Engineer: The target is an LppP/LprE family lipoprotein from Mycobacteriaceae, possibly just one domain of it, and the design is an 89-residue minibinder.

Target sequence: MSEVDVAVAGLERLREDLEWRVSEAGGPTVAGVSWAHAIVPEGTVSTPDHVLLFCDGRFVGTATAEPRPYTRVVAASGDTVTVEYRWIVGDEPLAAPAGSGKVRYQVTADGVTPLNPPPWSETELS

Starting binder: GAIWFEFGKYISLIVDFEDKDGNKYKAEANFKKDDPSKSYLHFPGESPVKIRKLSEEERKEVEKIAEEVIRKYAKKLLGIERIEFKYVN

Here is the predicted structure of the unmutated complex.
């Protein structure tokens, strides 16, 4: 098994019968940073996803402790990976969440450090 | 088939189904944990396999099938029998 496969298999599942699968991956950057986007294959864009982060091929952490819906890696350069998140603000469709923001993550051998606070908040659907 | 999971204040139920022509779809219902009788029914945004927009008549037919499938699995898997759908797609 690759380092990516081992790291993905180690993630806490949404339910025991729902396996994570890599949908996309990128890197390494010149600083040795790479990433893998893990999804539940049976899920949707509103299903929580993980972004796994690697330094010189070694798993150093996920972008967020809990998986997040509407997660997309939009850039990776140097020691930084940028992840775009969306979220529901009001009564809009789950397919078109109104909230949008990015978090930049510094990725080193010591782990993952968010460079800006998370821009989202939880919103009820009603 | 069907899957379900919890996220925040919601239980999500996702089902796969077909229309009478064999076209494949996903639908998602989100139930509030504190009032599961209220739910949003979505066709989740375009999956990579959705090639064209449905006509209004096609969409209504697919929505009817989605409701039937969601009601079936919500009862079977979650014990949820009273559902007021709010359509968002």
């Amino acid at each position: 098994m690759s380092e990516v496969d081992v790291a993905v298999a180690g993630l806490e599942r949404l339910r025991e019968d729902l396996e994570w699968r890599v949908s996309e991956a990128g890197g390494p950057t010149v600083a040795g940073v790479s990433w893998a986007h893990a999804i539940v294959p049976e899920g949707t864009v509103s299903t929580p996803d993980h972004v796994l982060l690697f330094c010189d091929g070694r798993f150093v952490g996920t972008a967020t402790a809990e998986p997040r819906p509407y997660t997309r890696v939009v850039a990776a350069s140097g020691d930084t990976v940028t992840v775009e998140y969306r979220w529901i603000v009001g009564d809009e469709p789950l397919a078109a969440p109104a909230g949008s923001g990015k978090v930049r993550y510094q990725v080193t051998a010591d782990g993952v450090t968010p460079l800006n606070p998370p821009p989202w908040s939880e919103t009820e659907l009603s | 088939g069907a899957i379900w999971f919890e996220f925040g204040k919601y239980i999500s139920l996702i089902v796969d189904f077909e229309d009478k022509d064999g076209n494949k779809y996903k639908a998602e219902a989100n139930f509030k944990k504190d009032d599961p009788s209220k739910s949003y029914l979505h066709f989740p945004g375009e999956s990579p396999v959705k090639i064209r927009k449905l006509s209004e008549e096609e969409r209504k037919e697919v929505e009817k099938i989605a409701e039937e499938v969601i009601r079936k699995y919500a009862k079977k898997l979650l014990g949820i029998e009273r559902i007021e759908f709010k359509y968002v797609n």

Where does the binder sit?

Analyst: On a site made of loops. It takes in the target's L14, R15 and L18, the stretch from P41 to P48, P69 and Y70, I88, D91 to A95, and L125 and S126. The binder faces it mainly with its strands. All structures and binding outcomes here are computed estimates, not measurements.

Engineer: What does Y10T do to the starting binder?

Analyst: Predicted affinity decreases. Binder Y10, on the second strand, only grazes the target's E124, and the threonine mutant cannot be placed reliably on the target. So faint a contact does not explain the loss. The starting design remains the current lead.

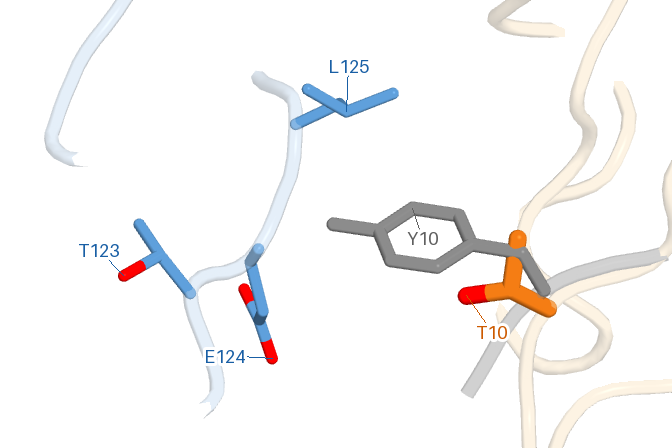
Y10T laid onto the earlier design's pose near target T123, E124 and L125, with the old side chain gray, the new one orange and target residues blue. Dashes in these pictures mark polar contacts in a single prediction; the text counts only contacts that most of the models share.

Engineer: How about E28F/K32H, both on the third strand?

Analyst: Predicted affinity is much lower. Binder E28 hydrogen-bonds to the target's T44 and S46 and rests against T44, while binder K32 has no consistent partner. The mutant's pose is uncertain. Phenylalanine cannot accept those hydrogen bonds, which makes it the likelier cause, but this pair does not separate the substitutions.

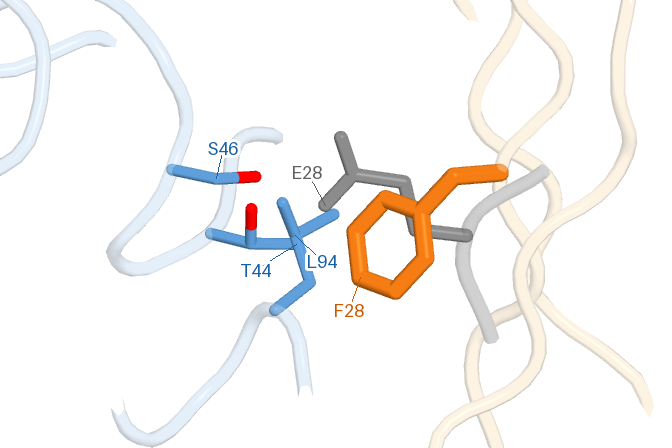
E28F beside target T44, S46 and L94.

Engineer: And I3N, on the first strand?

Analyst: It brings a large decrease in predicted affinity. Binder I3 lies against the target's L18 and E42, and with asparagine there is no dependable model of the complex. Even a charged residue like glutamate has a nonpolar stem, so I infer that this spot suits a hydrocarbon side chain better than a polar amide.

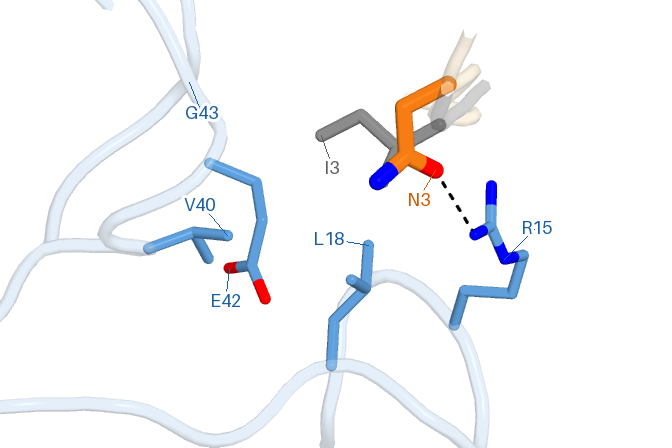
I3N among target R15, L18, V40, E42 and G43.

Engineer: What happens with W4Y/F5I?

Analyst: Predicted affinity is lower. Binder W4 leans on the target's R15 and hydrogen-bonds to it through the backbone, while binder F5 nestles against target L14, T47 and P48. The mutant has no clear placement. Tyrosine could in principle keep a backbone bond, but both side chains shrink, and either might cover its patch less well.

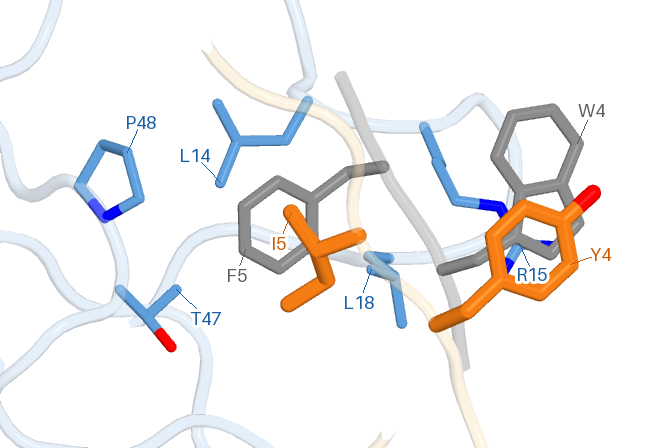
W4Y/F5I with target L14, R15, L18, T47 and P48.

Engineer: Suppose the pair is W4L/P44I.

Analyst: Predicted affinity decreases, and the binding geometry is unresolved. Leucine removes the flat ring that binder W4 lays against the target's R15. Binder P44, in a loop, touches target T44, and replacing a proline can also loosen a loop. Either could account for the result.

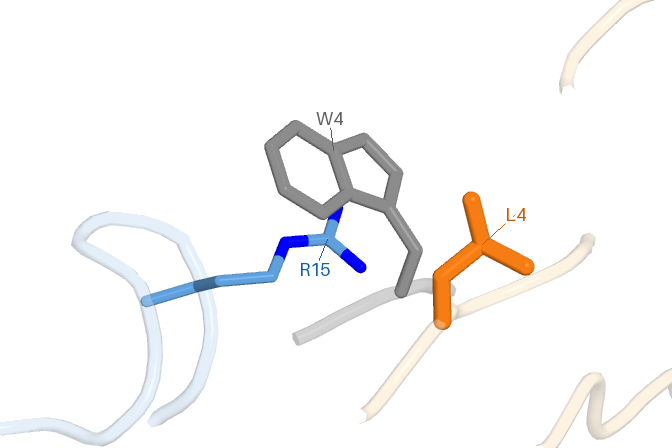
W4L next to target R15.

Engineer: What about W4Y/I14Y?

Analyst: This mutant's predicted affinity is far lower, with no trustworthy pose. Besides the change opposite target R15, it replaces binder I14, which fits against the target's G43 and T44 from the second strand. Glycine lets a neighbor come right up to the backbone, and tyrosine may be too bulky for so close a fit. With W4Y also present, that stays a guess.

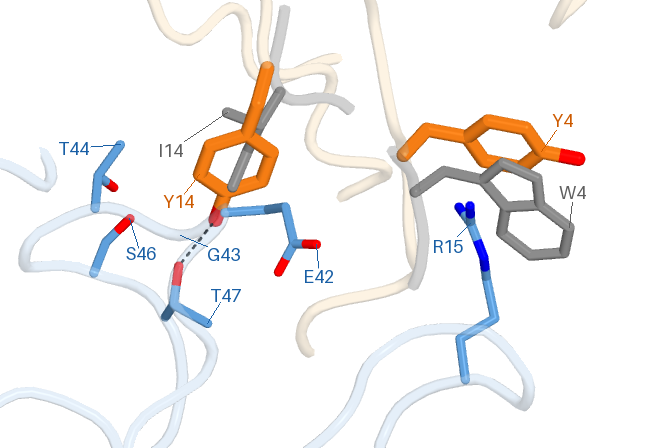
W4Y/I14Y near target R15, E42, G43, T44, S46 and T47.

Engineer: What does F5L do by itself?

Analyst: It lowers predicted affinity. The ring of binder F5 meets the target's L14, T47 and P48, whereas the leucine mutant finds no convincing position. Leucine is still hydrophobic, so this patch probably needs the size or flat face of an aromatic ring, a shape that stacks well on proline.

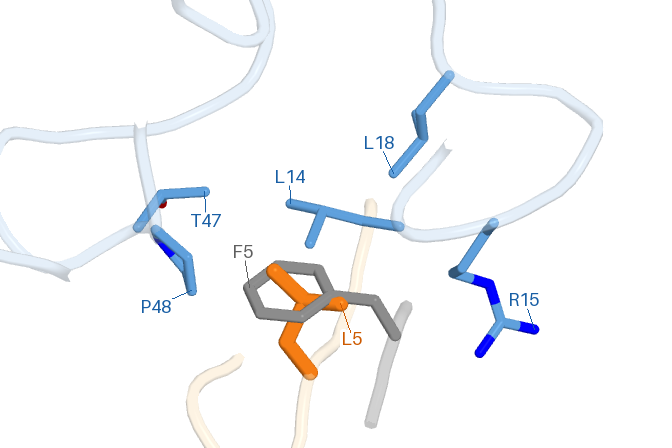
F5L facing target L14, R15, L18, T47 and P48.

Engineer: And E28R alone?

Analyst: Predicted affinity decreases sharply, and the complex cannot be modelled with confidence. The carboxylate of binder E28 can accept hydrogen bonds from the hydroxyls of target T44 and S46. Arginine is longer, oppositely charged and a donor. Together with the phenylalanine mutant, this suggests that the position needs an acceptor of the right reach. The current lead is still the starting design.

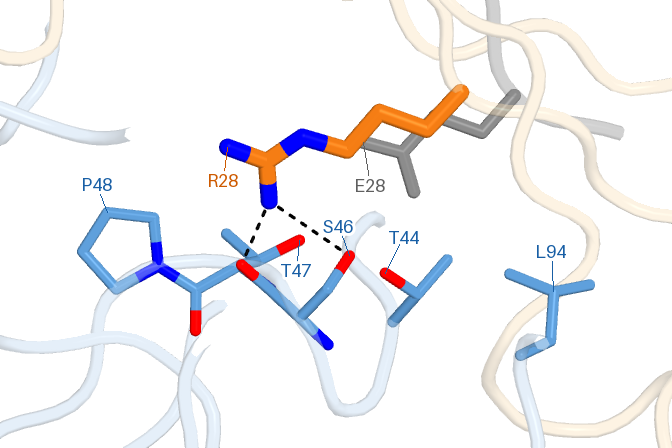
E28R alongside target T44, S46, T47, P48 and L94.

Engineer: How does F5W/H42W fare?

Analyst: Predicted affinity is much higher, and this mutant becomes the current lead. On the fourth strand, binder H42 touches only the target's L94, whereas W42 spreads over V45, L94 and A95. Binder W5 keeps target T47 and P48, though not L14 in this model.

Neighbors adjust too. Binder F7 gains target S46, Y70 and I88, while binder I3 loses L18 and binder W4 stops leaning on R15. The larger rings plausibly cover more nonpolar surface, with W42 bridging separate loops, but the credit belongs to the pair.

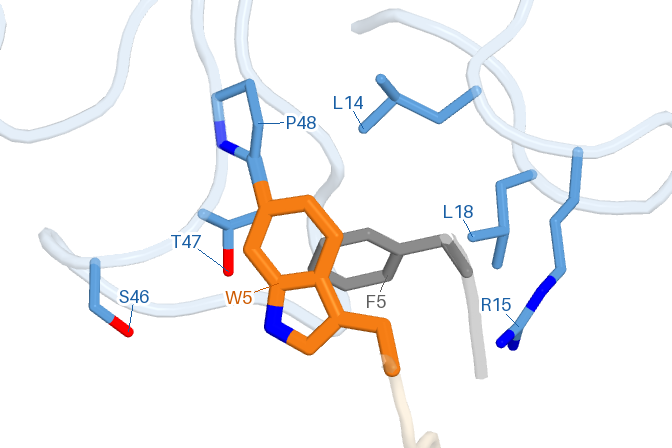
F5W with target L14, R15, L18, S46, T47 and P48.

Engineer: On that background, what does Y40N do?

Analyst: Predicted affinity increases. Binder Y40, also on the fourth strand, presses against the target's P93, and asparagine only brushes it. Less contact does not by itself explain a gain, though a smaller side chain might let the nearby loop settle more comfortably. The current lead now carries F5W/Y40N/H42W.

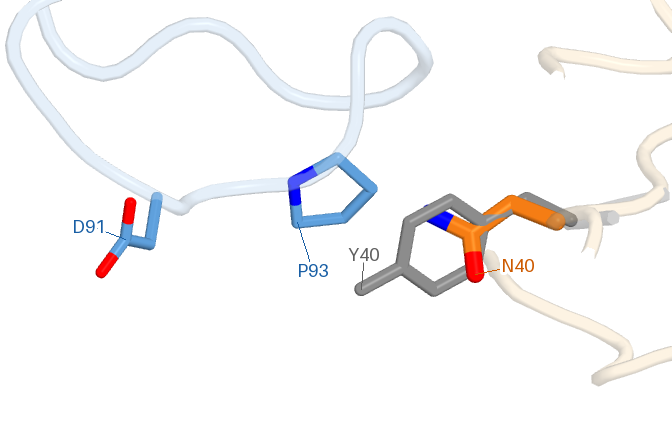
Y40N near target D91 and P93.

Engineer: What if that design takes W42V?

Analyst: There is a steep decrease in predicted affinity. Binder W42 reaches the target's V45, L94 and A95, but valine retains only A95. This single substitution supports the idea that the broad ring matters, probably because a short side chain cannot span the gap between the loops. W42 stays.

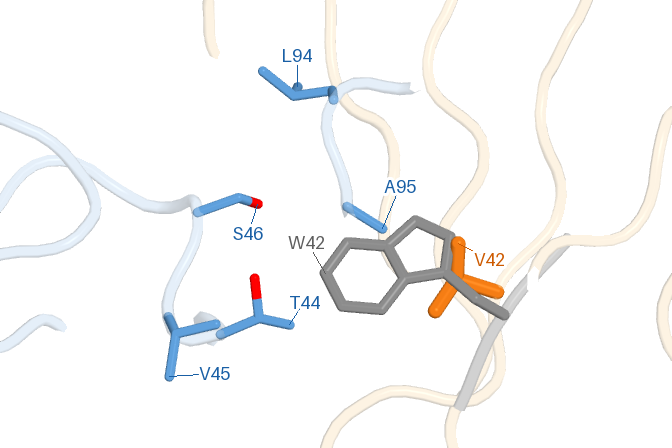
W42V among target T44, V45, S46, L94 and A95.

Engineer: What about I3T?

Analyst: Predicted affinity is far lower. Threonine still touches the target's E42, as binder I3 does. The visible loss is elsewhere: binder K26 gives up its hydrogen bond to the backbone of target E42 and its contact with T44. Isoleucine may help hold that loop where the lysine can reach it, a job the smaller, polar threonine and asparagine seem to do poorly.

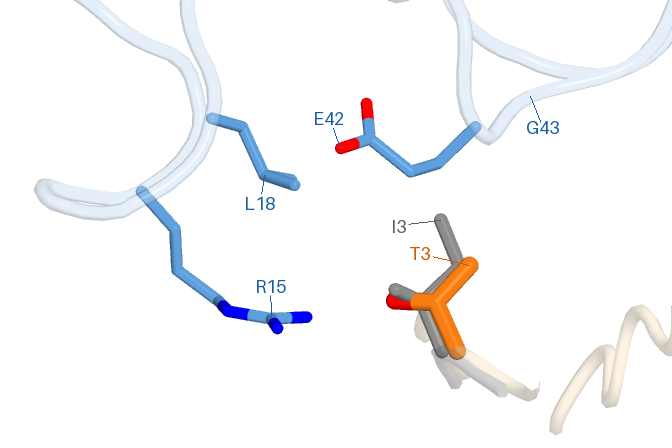
I3T beside target R15, L18, E42 and G43.

Engineer: And F7G?

Analyst: Predicted affinity decreases. In the current lead, binder F7 sits among the target's S46, P69, Y70, I88 and L94. Glycine gives all that up and just skims target S126. Binder I3 regains target L18, while binder K26 loses its contact with T44. Removing the ring presumably leaves a largely nonpolar hollow unfilled, and glycine also tends to weaken a strand.

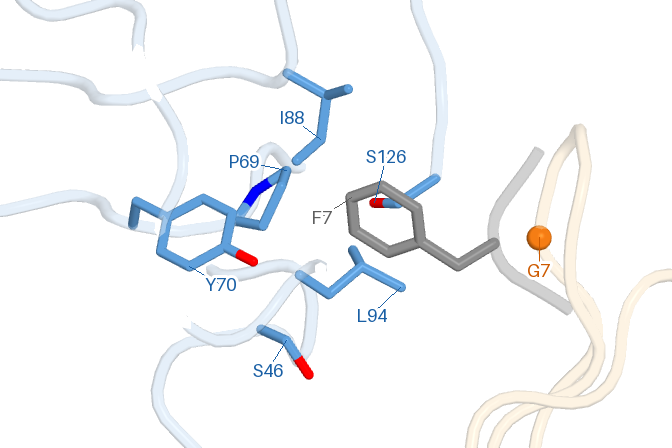
F7G with target S46, P69, Y70, I88, L94 and S126.

Engineer: What comes of I3R/S12V?

Analyst: Much lower predicted affinity, with the binder's placement in doubt. Binder I3 rests on the target's E42, and binder S12, on the second strand, has only a glancing contact with target L94. Arginine beside glutamate and valine beside leucine both sound reasonable, yet no benefit appears. The result fits a preference for a nonpolar side chain at binder position 3, although S12V may contribute.

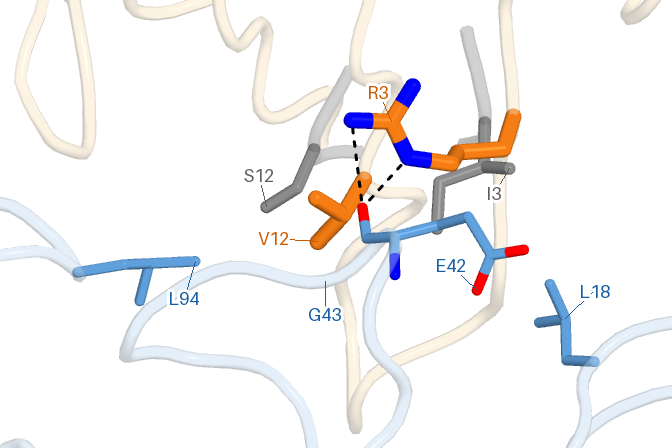
I3R/S12V near target L18, E42, G43 and L94.

Engineer: How does N30H compare with the current lead?

Analyst: Its predicted affinity is far lower. Asparagine and histidine at this third-strand position both touch the target's L94, but the mutant's pose shifts. Binder F7 loses target S46, Y70 and I88 and picks up P48, while binder I3 meets L18 again. The bulkier ring may nudge the binder enough to unseat F7, so keeping a local contact does not guarantee keeping the interface.

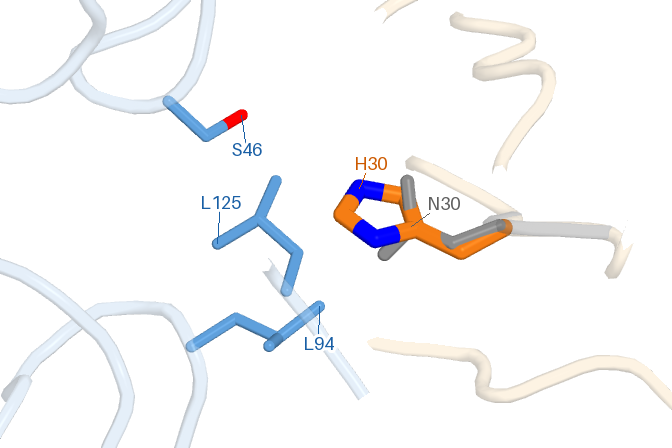
N30H near target S46, L94 and L125, with the old binder laid onto the new pose.

Engineer: And I14T?

Analyst: Predicted affinity decreases greatly. Binder I14 covers the target's G43 and T44, whereas threonine keeps only T44. Both side chains are branched, but threonine is shorter and more polar. Taken with the earlier tyrosine pair, this suggests a need for a medium-sized nonpolar side chain.

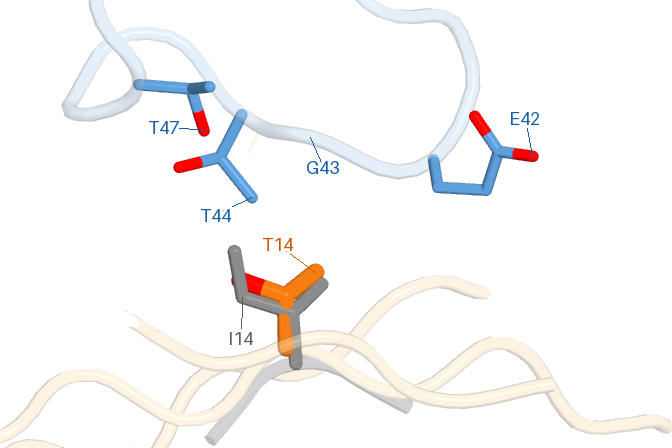
I14T facing target E42, G43, T44 and T47.

Engineer: Which design comes out best overall?

Analyst: The one carrying F5W/Y40N/H42W. Its predicted affinity is much higher than the starting binder's, and its interface is modelled with confidence.

Final binder: GAIWWEFGKYISLIVDFEDKDGNKYKAEANFKKDDPSKSNLWFPGESPVKIRKLSEEERKEVEKIAEEVIRKYAKKLLGIERIEFKYVN

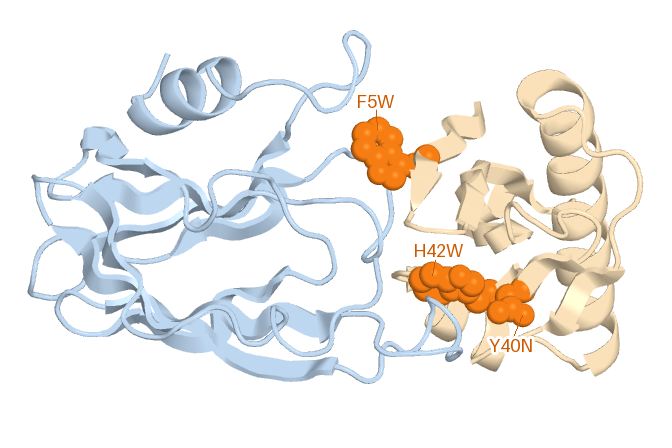
The whole final complex, with the target pale blue, the binder pale orange and side chains that differ from the start as orange spheres.

Engineer: So what does this target want from a binder?

Analyst: The predictions favor large aromatics on its nonpolar patches. In the final model, binder W5 lies on target L14, R15 and P48, binder F7 fills the space around target P69, Y70 and I88, and binder W42 joins target V45 to L94 and A95.

Along the target's P41 to S46 loop, they favor isoleucine at binder positions 3 and 14, with binder E28 hydrogen-bonding to T44 and S46, and binder K26 to the backbone of P41 and E42. Binder W4 adds a backbone bond to target R15, though its side chain is never varied alone. Asparagine is preferred to histidine at binder position 30 and to tyrosine at 40.

They argue against shrinking the aromatics at binder positions 5, 7, 10 and 42, putting polar side chains at 3 or 14, and replacing the glutamate at 28 with a residue that cannot accept its hydrogen bonds.